User: The target is the DUF2712 domain-containing protein from Bifidobacterium mongoliense.

Target sequence: MYAWSNTYRTPPRAKQDRSSSYVKLNAKSNGGSIWAWIETPSSTNVGTAVVNVGVGQQRFITQNVYENGYRQALLGVSDANSDLAAAKVSGVWSSDSV

Starting antibody Fv: VH: DVKLQESGGGLVQPGGSLKLSCAASGFTISSYDMSWVRQTPEKRLEWVAYISSYRGTTYYPDTVKGRFTISRDNAKNTLYLQMNSLKEDTAMYYCARDSPRPQLKRLLDVWGAGTTVTVSS VL: DIQMTQSPSSLSASLGGKVTITCKASQDIHSNLAWYQHKPGKGPRLLIHWTSRLQPGIPSRFSGSGSGRDYSFSISNLEPEDIATYYCLQYYSLYTFGGGTKLEIK

Modelled complex:
């Protein structure tokens, strides 16, 4: 369970192929949804999709991390509710979906 | 072309009131979180008001809470700052737009040129 | 409330040189740190978000780093258009700007 007021970026994981990344949102303390996208440790410029993920939903995130020569990816998330209150979220993600 | 233009600044006596306006063009103001930020004569930047696009929730620092009110008029595409009980509030006041991009949430990406408020006895 | 201490308050440097500005937070802000450039007569301009992420169109000679409470901002290969006042902003809990750094050339 993560407590987050605005934006969180995970520790990086290996990106081993060109497949989409994956995210599932299991719980969110303030309801609503999150935005989710993919970055590298040094750059956001990987053509990432930015997907809306509701509680119980799972989504694939297309990006060009591997294609652009990077070998690490991280998940960025932000609260899609526009407020300053912190939210706890829980879920899973993977850099490669195959 | 995304643009913000503040107006309504001026000279006001202590204890007085003033209402600032911020006209938005190139975007729909009701779709964005918006803030007011002021620059004091000492060149310090201070955030003074926030309004949410999602639920209209407002936040203020303790220095202005109870005296300042942020609001918007969607039909006029305009943001407002009502300032009451003015005291040590002399500053250049900017309106600023929170980025619509999820990766830039809370980041004030578009600012106006500012309007000056002077509180003097 | 989170306080931000920005150092130095002013800098003088030569064209083509490098400068470094620091910000220290009163508590961990978890990399929620941005850098703004402010020139007279204009609103501030966002340069860097989330410690080190450059905005589109910002030259790579601008850079940011740090973690926890301690953050740095650097401009290399200084150009005349870099004359400005620079501010950090913590956006972890509400907003707090650093006190600013006035950069002068020469």

All structures and effects here are computed, not measured by experiment.

Numbering each chain sequentially, with H: for heavy, L: for light and no prefix for the target, the first step is Y to N at position H:50 with P to R at position H:102. H:Y50 rests on L84, while H:P102 lies against W35 and V50 and hydrogen-bonds through its backbone to S78. What's the likely effect?

Expert: Likely a large loss in binding. No reliable pose emerges, so the new contacts are unknown, and neither mutation can be singled out.

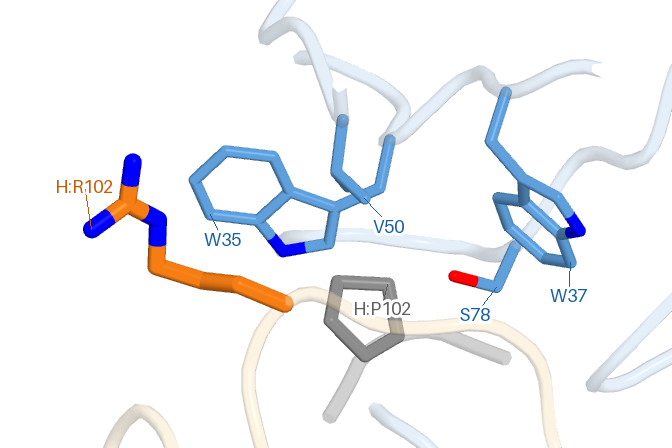
P to R at position H:102, with the old side chain gray, the new one orange, and target W35, W37, V50 and S78 blue. The close-ups each come from a single predicted structure, whose polar contacts are dashed; the text follows the consensus of the predictions, so the two can differ.

User: Does P to S at position H:102 alone improve complementarity with W35, V50 and S78?

Expert: No, predicted binding worsens greatly, again without a trustworthy pose. Proline probably both fits this hydrophobic patch and holds CDR-H3 in shape.

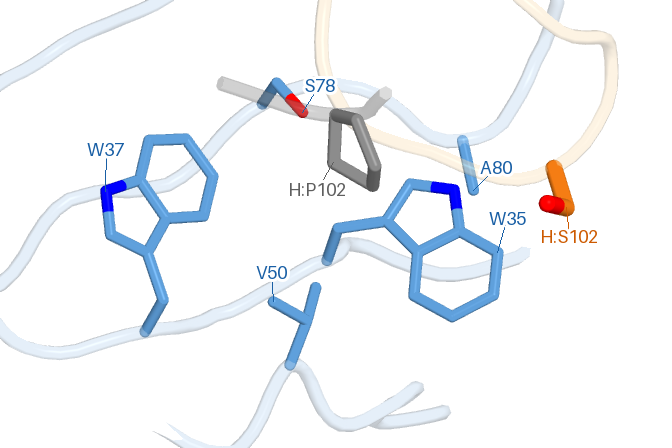
P to S at position H:102, overlaid on the earlier pose beside target W35, W37, V50 and S78.

User: Is Y to W at position H:50, against L84, harmful or helpful?

Expert: Very helpful, by prediction, and it becomes the running best. H:W50 covers S82 and D83 as well as L84, suggesting that the larger ring fits this target loop better. H:W47 also reaches L84 and L:N32 bonds to the T7 backbone, though hydrogen bonds to N6 and P41 are lost.

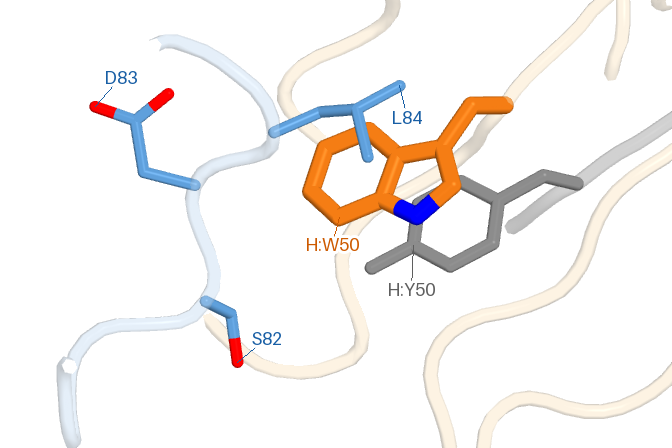
Y to W at position H:50, with target S82, D83 and L84.

User: H:S52 grazes S82, while L:R53 lies against the like-charged R9 and forms a salt bridge with E39. Briefly: S to L at position H:52 plus R to Q at position L:53, and binding?

Expert: The pair is predicted to impair it severely, leaving no dependable pose. Leucine may crowd the S82 loop, and glutamine cannot form the salt bridge, but the cause is unresolved.

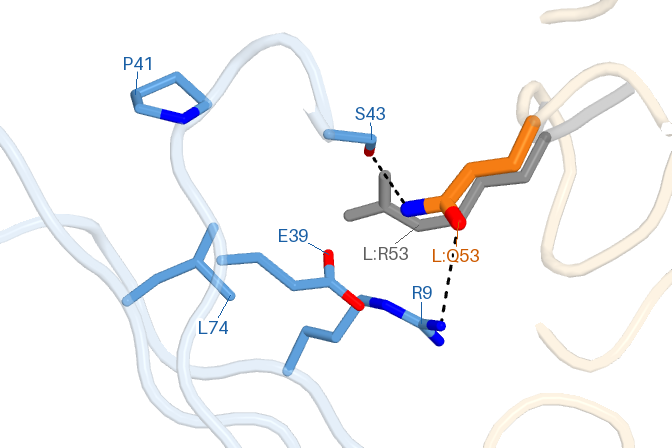
R to Q at position L:53, with target R9, E39 and P41.

User: What's the likely effect of Y to S at position H:54 with S to N at position L:93? H:Y54 only brushes S82, and L:S93 skims L84, A85 and A86.

Expert: Likely a gain in binding, and both join the running best. H:S54 stays peripheral, whereas L:N93 sits against A86 and hydrogen-bonds to its backbone. H:Y59 also gains contact with A85. The amide's longer reach may explain the gain, though the mutations are not separated.

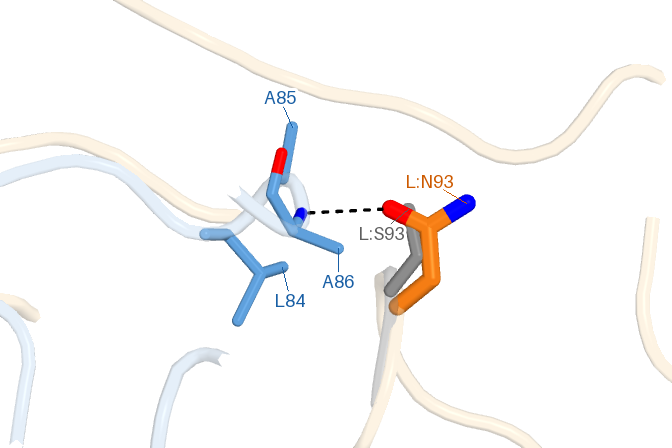
S to N at position L:93, with target L84, A85 and A86.

User: H:R106 contacts N6, D83 and L84 and bonds to the N81 and D83 backbones. L:Y92 covers W4 and S5, its backbone bonding to N6. Does R to I at position H:106 with Y to S at position L:92 improve complementarity?

Expert: No, modelled binding worsens sharply. L:S92 hydrogen-bonds to S5 and N6, but H:I106 makes no lasting contact, and neighbouring H:K105 lets go of S78, D79 and N81. Losing this polar network plausibly matters, as may losing the tyrosine ring.

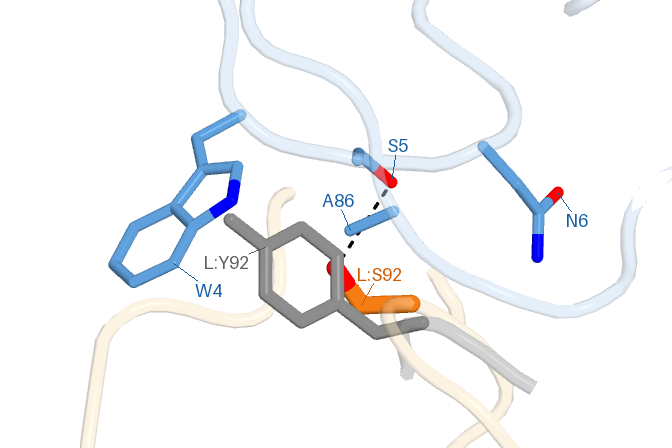
Y to S at position L:92, with target W4, S5, N6 and A86.

User: H:S53 lightly touches S82, and H:P102 still meets W35, V50 and S78. Is S to N at position H:53 with P to R at position H:102 harmful or helpful?

Expert: Very harmful, in the prediction. H:N53 remains marginal, and H:R102 keeps only W35. The pose shifts, and H:Q103 leaves W37. This fits a need for proline, although the asparagine may contribute.

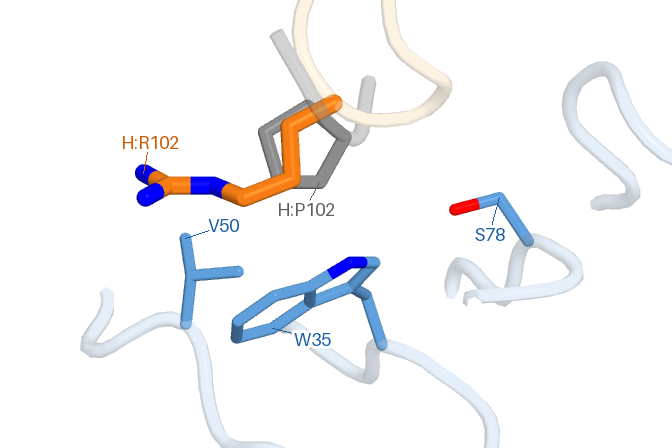
P to R at position H:102, with target W35, V50 and S78.

User: H:K105 touches S78 and bonds to the D79 and N81 backbones, while L:N32 bonds to S5 and the T7 backbone. Briefly: K to W at position H:105 plus N to H at position L:32, and binding?

Expert: They are expected to impair it. H:W105 spreads over N6, T7, S78 and D79, keeping the D79 bond but losing N81. L:H32 holds T7 but drops S5. The added packing apparently fails to repay the lost hydrogen bonds, with either mutation possibly responsible.

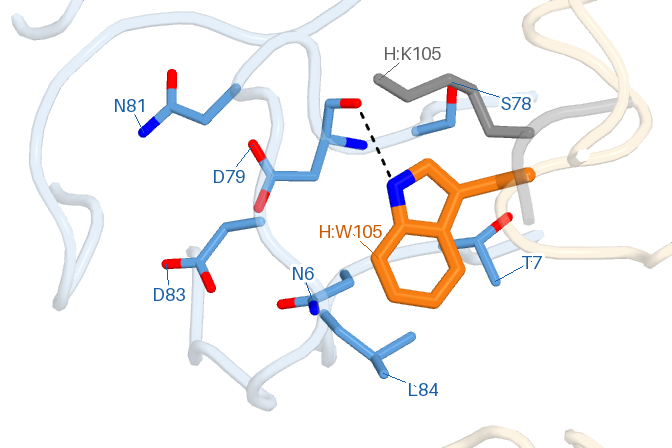
K to W at position H:105, with target N6, T7, S78, D79 and N81.

User: What's the likely effect of S to L at position H:52 with L to D at position L:94? H:S52 now rests on S82, and L:L94 lies against L84, their backbones hydrogen-bonded.

Expert: Likely a large loss in binding. L:D94 keeps the backbone bond but loses the packing. H:L52 still meets S82, but H:D33 and H:W50 no longer do. A charge beside hydrophobic L84 and extra bulk beside S82 could both be costly.

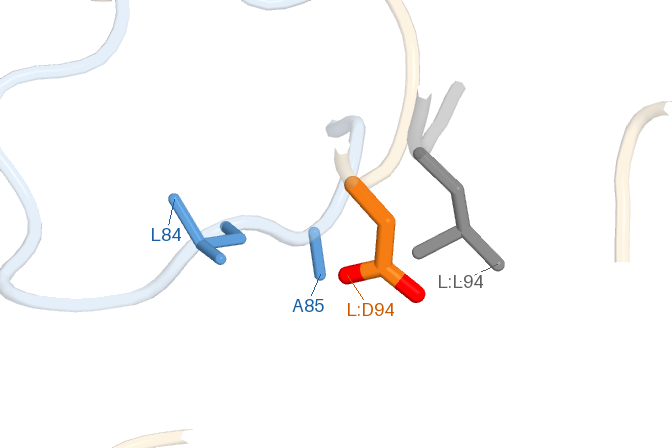
L to D at position L:94, with target L84 and A85.

User: H:D33 hydrogen-bonds to S82, and L:R53 still contacts R9 and E39. Does D to K at position H:33 with R to E at position L:53 improve complementarity?

Expert: No, computed binding worsens greatly, and the pose is too uncertain to show why. Lysine cannot accept a hydrogen bond from S82, and glutamate might repel E39, so either charge reversal could hurt.

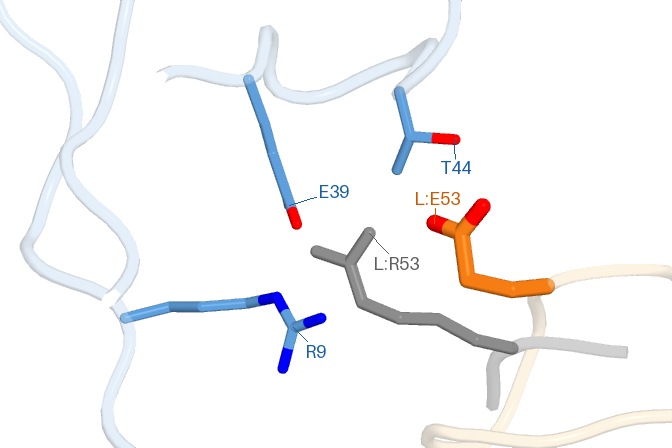
R to E at position L:53, with target R9, E39 and T44.

User: L:W50 covers T7, Y8 and R9, while L:R53 pairs with E39 close to R9. Is W to F at position L:50 with R to H at position L:53 harmful or helpful?

Expert: Helpful, as modelled, and both enter the running best. L:F50 keeps Y8 and R9, L:H53 only grazes R9, E39 and T44, and H:R106 gains a bond to the A85 backbone. Less repulsion from R9 may help, but glutamine and glutamate also remove the positive charge and fare badly in their pairings. The benefit could equally come from phenylalanine.

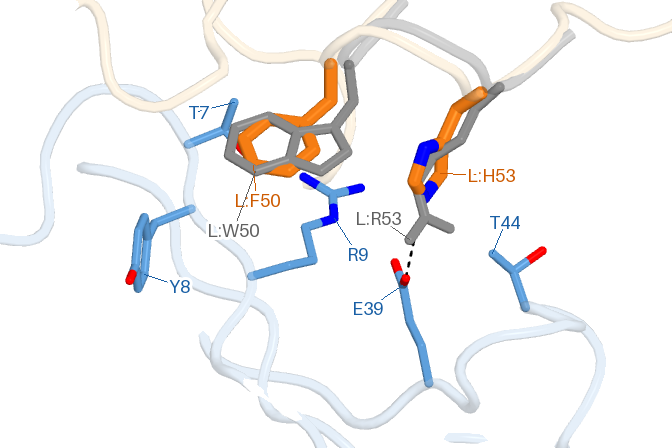
W to F at position L:50 and R to H at position L:53, with target T7, Y8, R9, E39 and T44.

User: H:R106 now touches L84 and bonds to N6 and the A85 backbone. Briefly: R to W at position H:106, and binding?

Expert: It is predicted to impair it. H:W106 lies against N6, D79, D83 and L84 but makes neither hydrogen bond. As the isoleucine variant also suggests, this site seems to prefer a long, flexible hydrogen-bond donor to hydrophobic bulk.

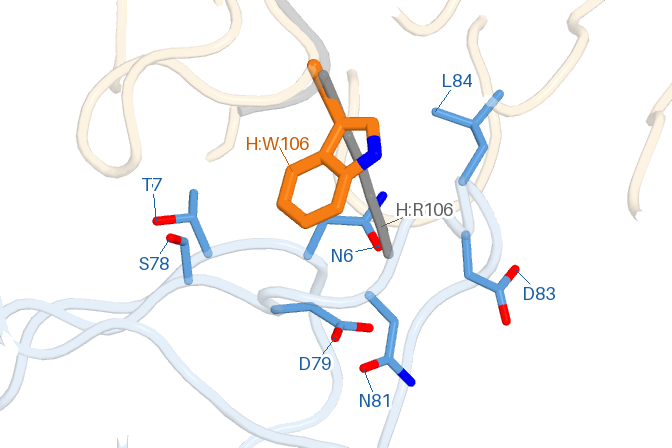
R to W at position H:106, with target N6, D79, D83 and L84.

User: What's the likely effect of S to T at position H:52, where serine now hydrogen-bonds to S82?

Expert: Likely a loss in binding. H:T52 bonds to the S82 backbone, and the H:S53 backbone loses its own bond to S82. Even one extra methyl group may disturb this spot, consistent with both leucine variants.

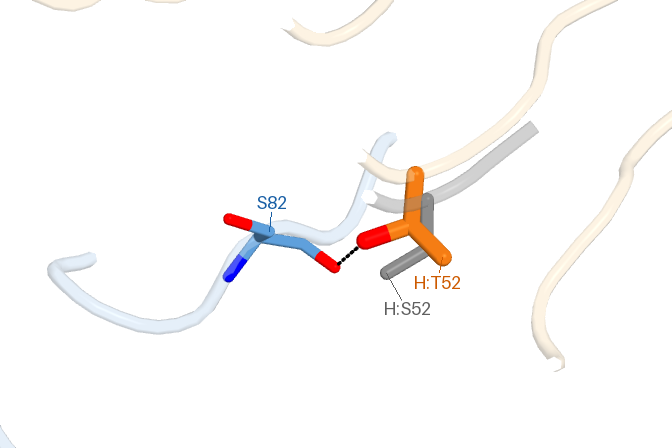
S to T at position H:52, with target S82.

User: L:F50 rests on Y8 and R9, and L:N93 touches A86 and bonds to its backbone. Does F to W at position L:50 with N to Y at position L:93 improve complementarity?

Expert: No, predicted binding becomes much worse. L:W50 meets T7 and R9, while L:Y93 touches A86 without the hydrogen bond. H:Y59 also loses its D83 bond and A85 contact. A looser hold on that loop is a plausible cause, though the restored tryptophan may share the blame.

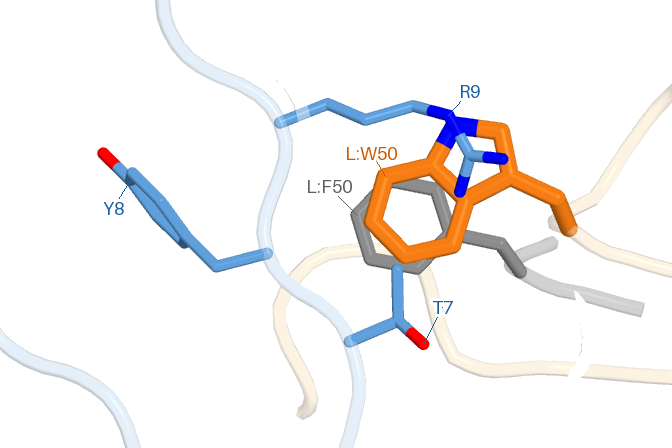
F to W at position L:50, with target T7, Y8 and R9.

User: L:N32 touches T7 and bonds to its backbone, and L:Y92 lies against S5 and A86. Is N to H at position L:32 with Y to L at position L:92 harmful or helpful?

Expert: Very harmful, by computation. No credible pose results, so contacts cannot explain the loss.

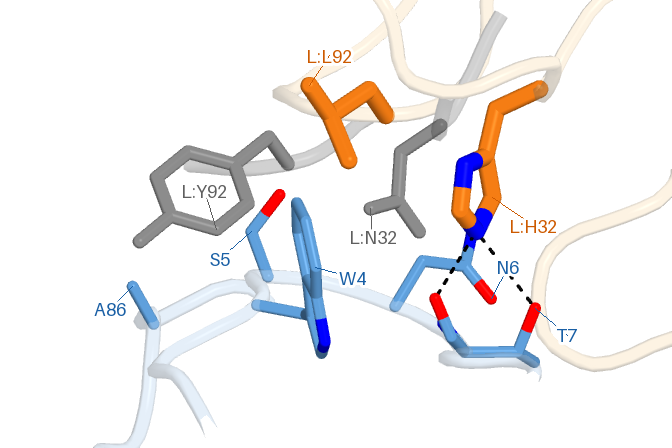
N to H at position L:32 and Y to L at position L:92, with target S5, N6, T7 and A86.

User: Which design is best overall?

Expert: The one carrying H:W50, H:S54, L:F50, L:H53 and L:N93. It has a confidently modelled interface and is predicted to bind far better than the start.

Its sequence: VH: DVKLQESGGGLVQPGGSLKLSCAASGFTISSYDMSWVRQTPEKRLEWVAWISSSRGTTYYPDTVKGRFTISRDNAKNTLYLQMNSLKEDTAMYYCARDSPRPQLKRLLDVWGAGTTVTVSS VL: DIQMTQSPSSLSASLGGKVTITCKASQDIHSNLAWYQHKPGKGPRLLIHFTSHLQPGIPSRFSGSGSGRDYSFSISNLEPEDIATYYCLQYYNLYTFGGGTKLEIK

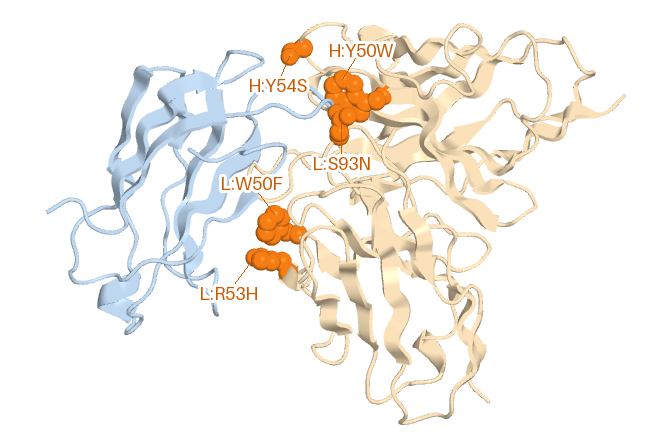
The whole final complex, with the target pale blue, the binder pale orange and side chains that differ from the start as orange spheres.

User: What does this target want from a binder?

Expert: The predictions favor enclosing L84 with aromatic and hydrophobic side chains: H:W47, H:W50, H:Y59, L:L94 and L:Y95, with H:W50 the one isolated gain. Around it, they favor hydrogen bonds from H:D33 and a small H:S52 to S82, from L:N93 to A86, and from long, basic H:K105 and H:R106 to the loop's backbone and N6. On the strands, they favor proline at H:102 against W35 and nearby V50, H:Q103 on W37, L:N32 on T7, and L:F50 together with L:H53 near R9.

They disfavor replacing that proline, enlarging H:S52, or trading the hydrogen bonds of H:R106 for bulk. Paired mutations also caution, less conclusively, against a charge at L:94, charge reversals at H:33 and L:53, and replacing H:K105, L:N32, L:Y92 or L:N93.